# Substitutions in a minibinder modeled against a TlpA family protein disulfide reductase

The target is a TlpA family protein disulfide reductase from a Gammaproteobacteria bacterium.

Target sequence: MGVRKFGLLLLLLVSLPAWSSEPIDFSYPDLDGKQVRLSDYRGKWVVVNFWATWCPPCLQEMPDLDMFHTERSQKDAVVLGLNDEKLSADRLKSFLKDYDIGYPVLQVPRDETTVFGPVNVLPTTYLVSPEGKVVAAQKGLITADGISRFIAGHH

Starting binder sequence: DEEIRIMKFIFQYIFEIFYKRYKEIKEEYEENPDDEEIEEIYEIFQYLFEMFQEMFREFMEFLRELQ

All structures and binding changes described here are computed predictions, not measurements.

## 1. Met60Lys

Met60, in the binder's second helix, rests against target Trp54. Calculations indicate that Met60Lys strongly disfavors complex formation, so the starting design remains the incumbent. The variant cannot be placed reliably on the target. A charged amine is probably a poor replacement for a nonpolar thioether beside the indole ring.

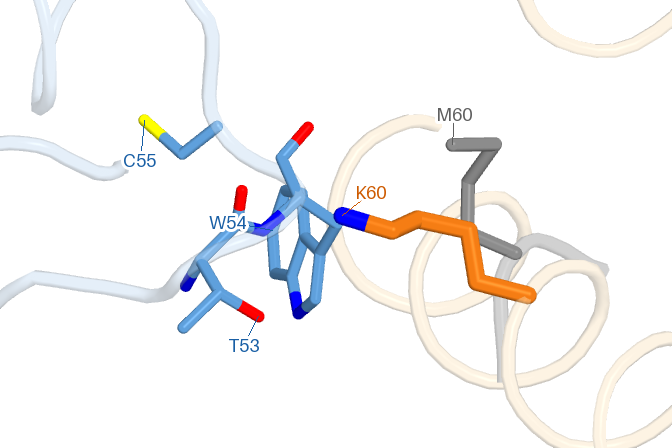
Met60Lys overlaid on the earlier pose near target Thr53, Trp54 and Cys55, with the old side chain gray, the new one orange and target residues blue. In every panel, a dashed line is a polar contact in that particular model; the text goes by what most predictions agree on, which may be fewer bonds.

## 2. Glu16Gln, Tyr22Trp and Arg57Phe

In the first helix, Glu16 contacts target Pro56, and Tyr22 grazes target Val121 and Lys139. In the second, Arg57 lies against target Trp54 and the similarly charged Arg110. When the three substitutions are modeled, the complex is destabilized, and they are dropped. No dependable binding geometry emerges, and the loss cannot be assigned to any one change.

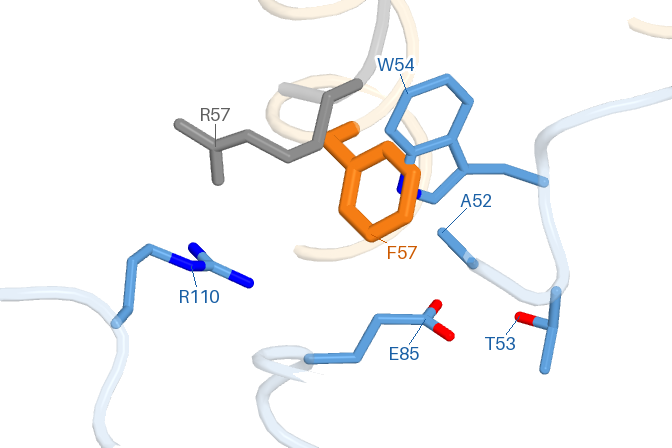
Arg57Phe overlaid on the earlier pose near target Trp54, Glu85 and Arg110.

## 3. Phe15Ile

Phe15, in the first helix, meets target Trp54, Pro56 and Pro57. In this model, Phe15Ile appears to leave the binder far worse at binding, and Phe15 stays. The variant's placement is uncertain. A smaller, β-branched side chain probably cannot cover these three rings as a flat phenyl group does.

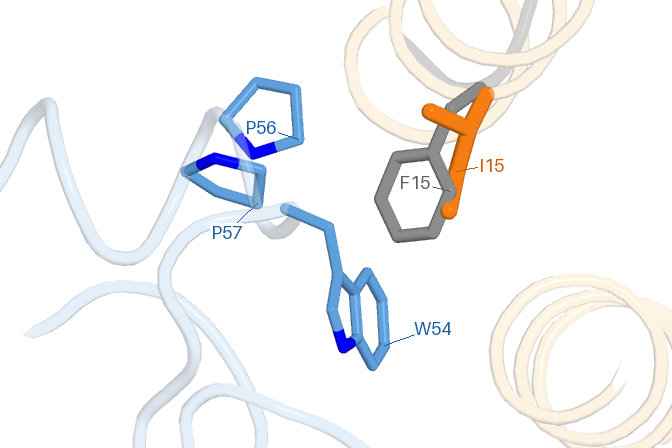
Phe15Ile beside target Trp54, Pro56 and Pro57.

## 4. Arg57Tyr

This variant changes only Arg57, the neighbor of target Trp54 and Arg110. Grafting Arg57Tyr onto the incumbent is predicted to loosen its grip, and arginine is retained. Again the geometry is unresolved. Both aromatics tried here appear in poorer variants, suggesting that arginine's long, flexible chain is worth its proximity to another positive charge.

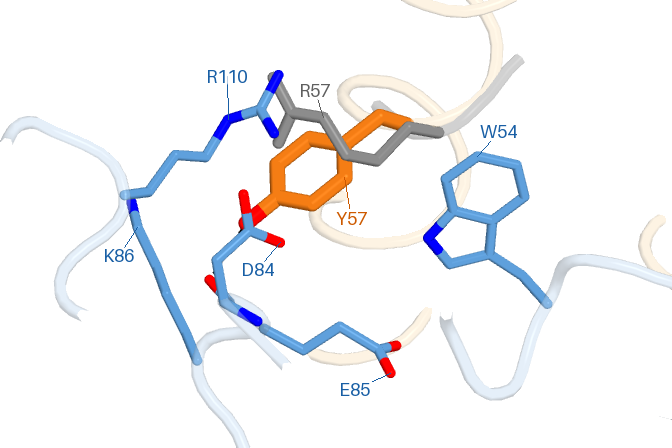
Arg57Tyr near target Trp54, Glu85 and Arg110.

## 5. Lys26Gln

Lys26, in the first helix, leans on target Lys139 and hydrogen-bonds to its backbone. The model output for Lys26Gln is improved binding, making this variant the incumbent. Gln26 preserves the hydrogen bond without the additional side-chain packing. A neutral amide plausibly supplies the same bond while avoiding repulsion between two lysines.

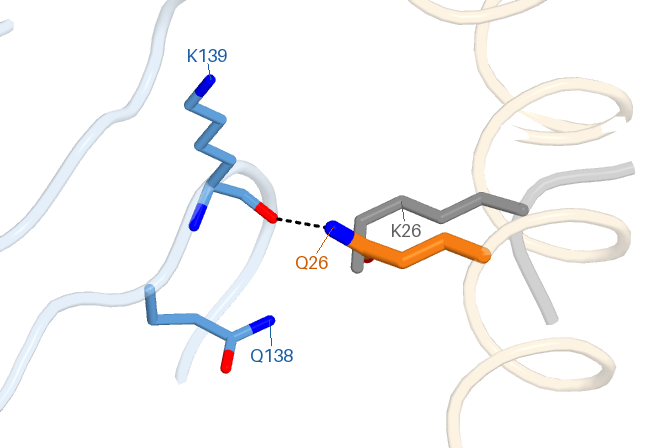
Lys26Gln beside target Gln138 and Lys139.

## 6. Phe15Leu

Phe15 still spans target Trp54, Pro56 and Pro57. With Phe15Leu, predicted binding goes down, and the substitution is discarded. Leu15 reaches only the tryptophan, and a new salt bridge between binder Glu50 and target Lys139 does not make up the difference. Leucine fares better than isoleucine did, but losing both proline contacts is probably costly.

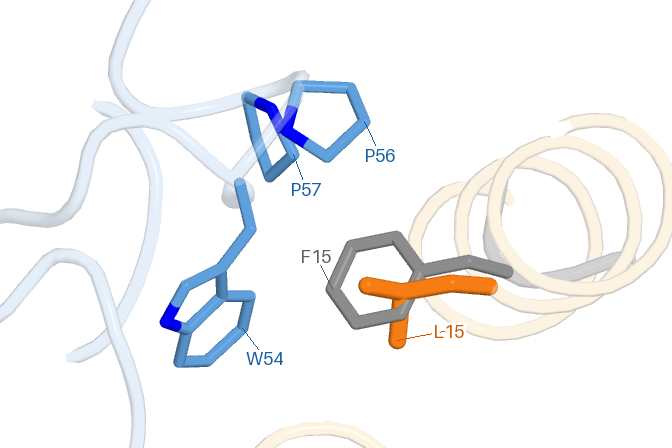
Phe15Leu beside target Trp54, Pro56 and Pro57.

## 7. Glu16Lys, Lys23Gln and Gln46Ala

Glu16 contacts target Pro56, Lys23 sits against target Gly140, and Gln46, in the second helix, brushes target Lys139. Calculations indicate that the substitutions are together roughly neutral toward complex formation, so the incumbent stands. The binder repositions: Lys16 still meets Pro56, Gln23 skims target Leu141, Ala46 has no persistent partner, and binder Tyr19 gains target Pro123. Position 16 seems to tolerate either charge, although opposing effects could cancel.

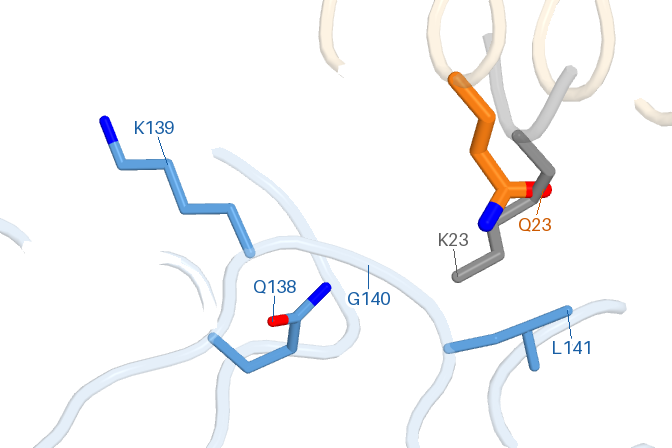
Lys23Gln near target Lys139, Gly140 and Leu141.

## 8. Glu39Lys

Glu39, in the second helix, makes only glancing contact with target Phe6. When Glu39Lys is modeled, the complex is essentially unaffected, and the change is not kept. Lys39 forms no lasting target contact, so this position is probably too peripheral for its charge to matter.

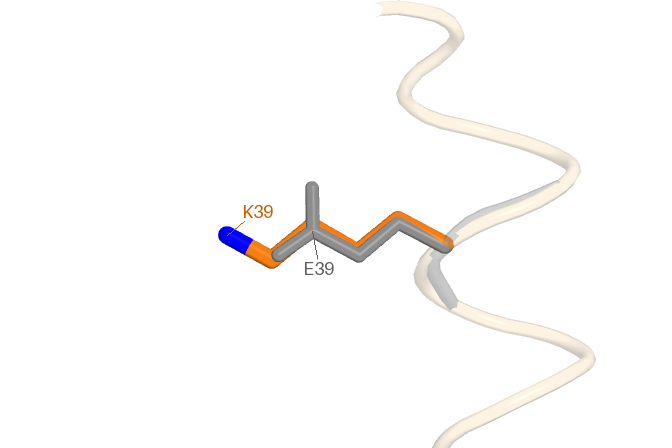
Glu39Lys, with the old binder overlaid on the new pose and no target residue near enough to draw.

## 9. Glu50Phe, Phe56His and Glu61Asp

Along the second helix, Glu50 contacts target Asn120 and Val121, Phe56 contacts target Trp54, and Glu61 forms a salt bridge with target Arg110. In this model, the combination appears to leave the binder much worse at binding, and it is rejected. No trustworthy arrangement is obtained. Crowding at position 50, an unsuitable imidazole at 56 or shortened reach at 61 could each contribute.

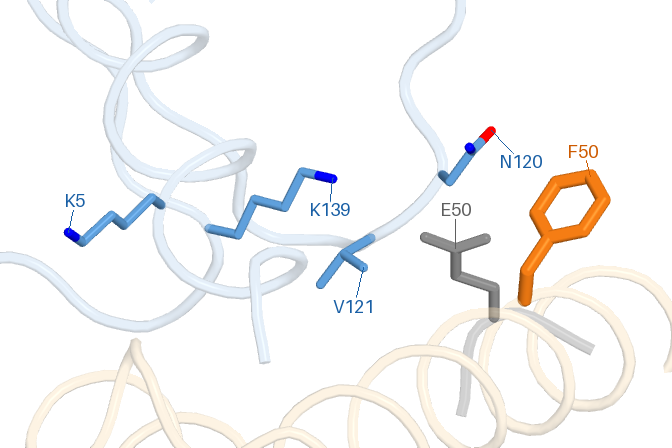
Glu50Phe near target Asn120, Val121 and Lys139.

## 10. Gln46Glu, Glu50Ser and Arg64Asp

Gln46 lightly touches target Lys139, and Glu50 lies against target Asn120 and Val121. Arg64, late in the second helix, pairs with target Glu85 and contacts target Leu87. Grafting these substitutions onto the incumbent improves its predicted grip, and all three are carried forward.

The binder settles differently. Glu46 lies along Lys139 in a salt bridge, Ser50 retains only Asn120, and Asp64 has no consistent partner. The new charge pair is an attractive explanation, but this variant does not isolate it.

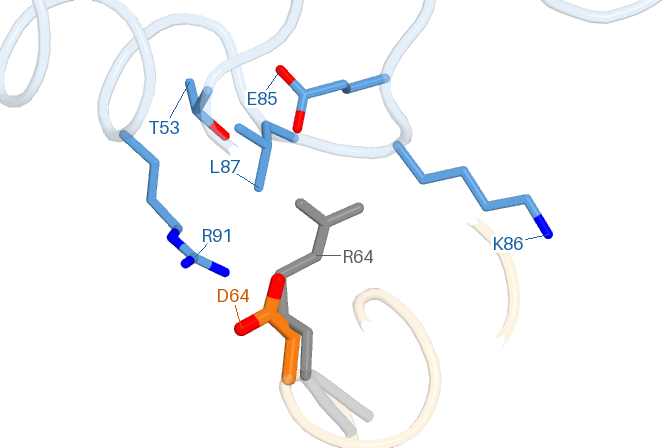
Arg64Asp near target Glu85, Leu87 and Arg91.

## 11. Ser50Glu

Ser50 touches target Asn120, and this substitution restores the original glutamate. The model output for Ser50Glu is impaired binding, so serine stays. Glu50 also touches Asn120, but binder Glu46 loses its packing against target Lys139. Serine therefore contributes in this background, perhaps because a small, neutral residue neither crowds nor repels Glu46 one helical turn away.

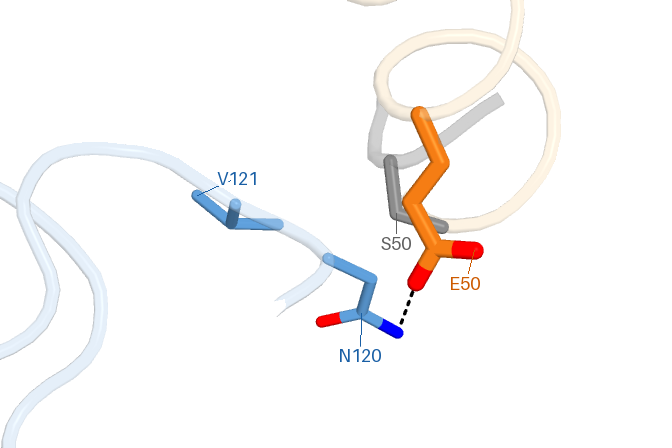
Ser50Glu beside target Asn120 and Val121.

## 12. Tyr19His

Tyr19, in the first helix, contacts target Pro57, Gly140 and Leu141 and hydrogen-bonds to the Leu141 backbone. With Tyr19His, predicted binding stays about level, and tyrosine is retained. His19 reproduces these interactions, while binder Tyr22 and Lys23 add contacts around target Lys139 and Gly140. Either hydrogen-bonding ring apparently suits the site.

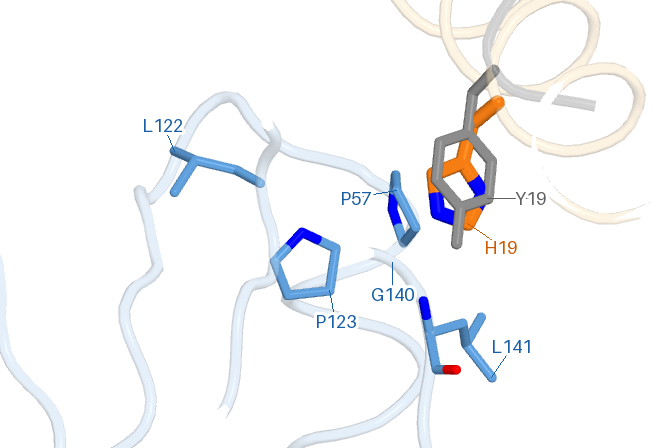
Tyr19His near target Pro57, Gly140 and Leu141.

## 13. Phe56Thr

Phe56 is one of several binder residues surrounding target Trp54. Calculations indicate that Phe56Thr favors complex formation, and the variant becomes the incumbent. Thr56 still touches Trp54, which gains binder Gln12 as a neighbor and loses binder Gln53. Binder Glu46 reaches target Val121, and binder Lys8 approaches the like-charged target Arg91. Less bulk may let the helices settle more comfortably around the tryptophan.

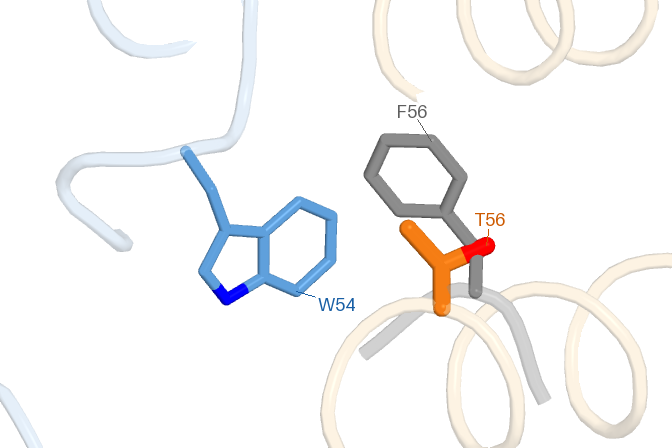
Phe56Thr beside target Trp54.

## 14. Lys8Leu, Lys23Met and Leu63Ile

In the first helix, Lys8 lies near target Arg91, and Lys23 skirts target Gln138, Lys139 and Gly140. Leu63, in the second, has no regular target contact. When these substitutions are modeled, the complex is destabilized, and none is kept.

Leu8 and Ile63 do not engage the target, while Met23 rests on Gly140. Target Trp54 exchanges binder Gln12 for Gln53, and binder Phe15 gains target Cys55. These contacts do not clearly explain the decline, which occurs despite removal of a like-charge pair.

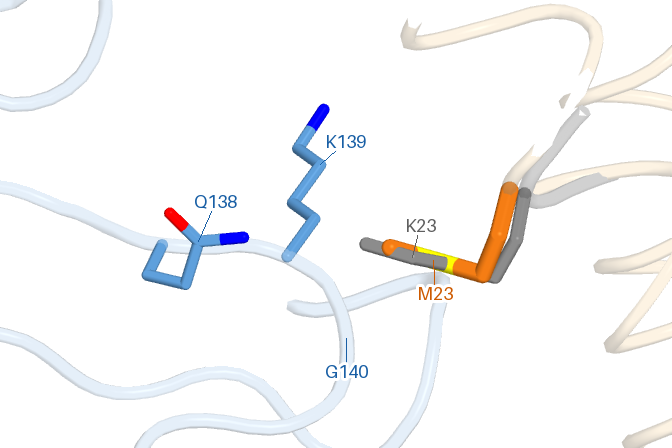
Lys23Met near target Gln138, Lys139 and Gly140, with the old binder overlaid on the new pose.

## 15. Phe15Leu, Tyr19His and Lys23Met

Phe15 covers target Trp54, Pro56 and Pro57, Tyr19 spans target Pro57, Gly140 and Leu141, and Lys23 grazes target residues 138–140. In this model, the substitutions appear to leave the binder no better or worse at binding, so the incumbent is unchanged.

Leu15 contacts Trp54 and Pro56, His19 keeps Pro57 and the Leu141 hydrogen bond, and Met23 meets Gly140 and Leu141. Among other adjustments, binder Gln26 hydrogen-bonds to target Gln138, and binder Glu46 loses packing against target Lys139. Leucine's earlier penalty may be offset by its retained proline contact or by the accompanying changes.

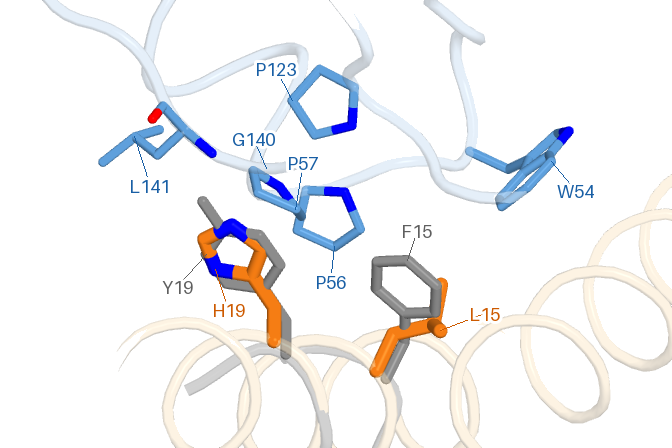
Tyr19His and Phe15Leu near target Trp54, Pro56, Pro57 and Leu141, with the old binder overlaid on the new pose.

## 16. Tyr19His

Tyr19, still contacting target Pro57, Gly140 and Leu141, is now replaced alone in the Thr56 background. Grafting Tyr19His onto the incumbent leaves its predicted grip essentially unchanged, and Tyr19 stays. Histidine again preserves all three contacts and the backbone hydrogen bond. Gains and losses elsewhere, including binder Phe15 trading target Pro56 for Cys55, apparently balance.

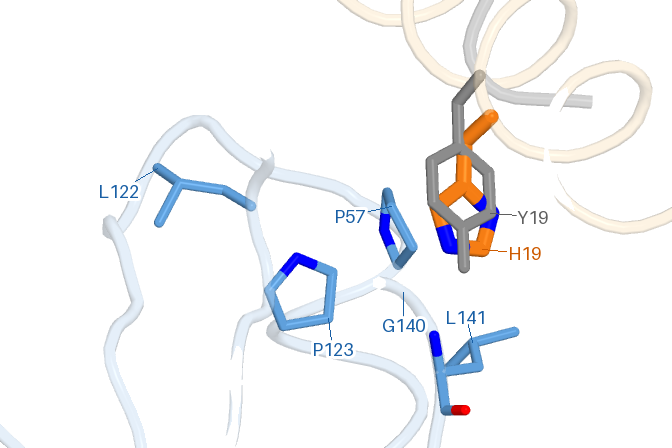
Tyr19His near target Pro57, Pro123, Gly140 and Leu141.

## The resulting design

Variant 13 is the best overall, carrying Lys26Gln, Gln46Glu, Glu50Ser, Phe56Thr and Arg64Asp. It is predicted to bind far better than the starting design, with a confidently modeled interface.

Final binder sequence: DEEIRIMKFIFQYIFEIFYKRYKEIQEEYEENPDDEEIEEIYEIFEYLFSMFQEMTREFMEFLDELQ

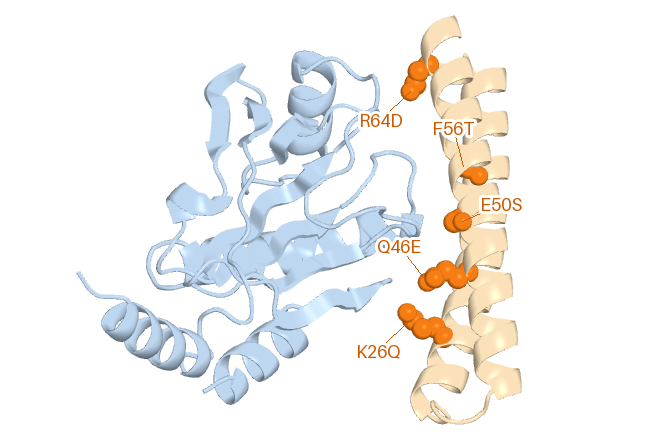
The final complex, with the target pale blue, the binder pale orange and side chains that differ from the start as orange spheres.

## What the predictions favor

Around target Trp54, Pro56 and Pro57, the predictions favor broad nonpolar coverage from binder Phe15 and Met60, supported by a compact Thr56 and a flexible Arg57. Position 19 suits a hydrogen-bonding ring, either tyrosine or histidine, that reaches the target Leu141 backbone.

Near target Lys139 and Asn120, the favored arrangement is a neutral Gln26 and a small Ser50, accompanied by an acidic Glu46. In the final model, binder Glu61 and Asp64 also form salt bridges with target Arg110 and Arg91, respectively. Binder Phe49 contacts target Val121, and binder Gln12 and Gln53 hydrogen-bond to the backbones of target Trp54 and Leu122. None of these acids or supporting residues is tested individually.

The predictions argue against lysine at binder position 60 or 26, tyrosine at 57, and glutamate at 50 alongside Glu46. At position 15, isoleucine is strongly disfavored, and leucine is tolerated only in a background with other changes.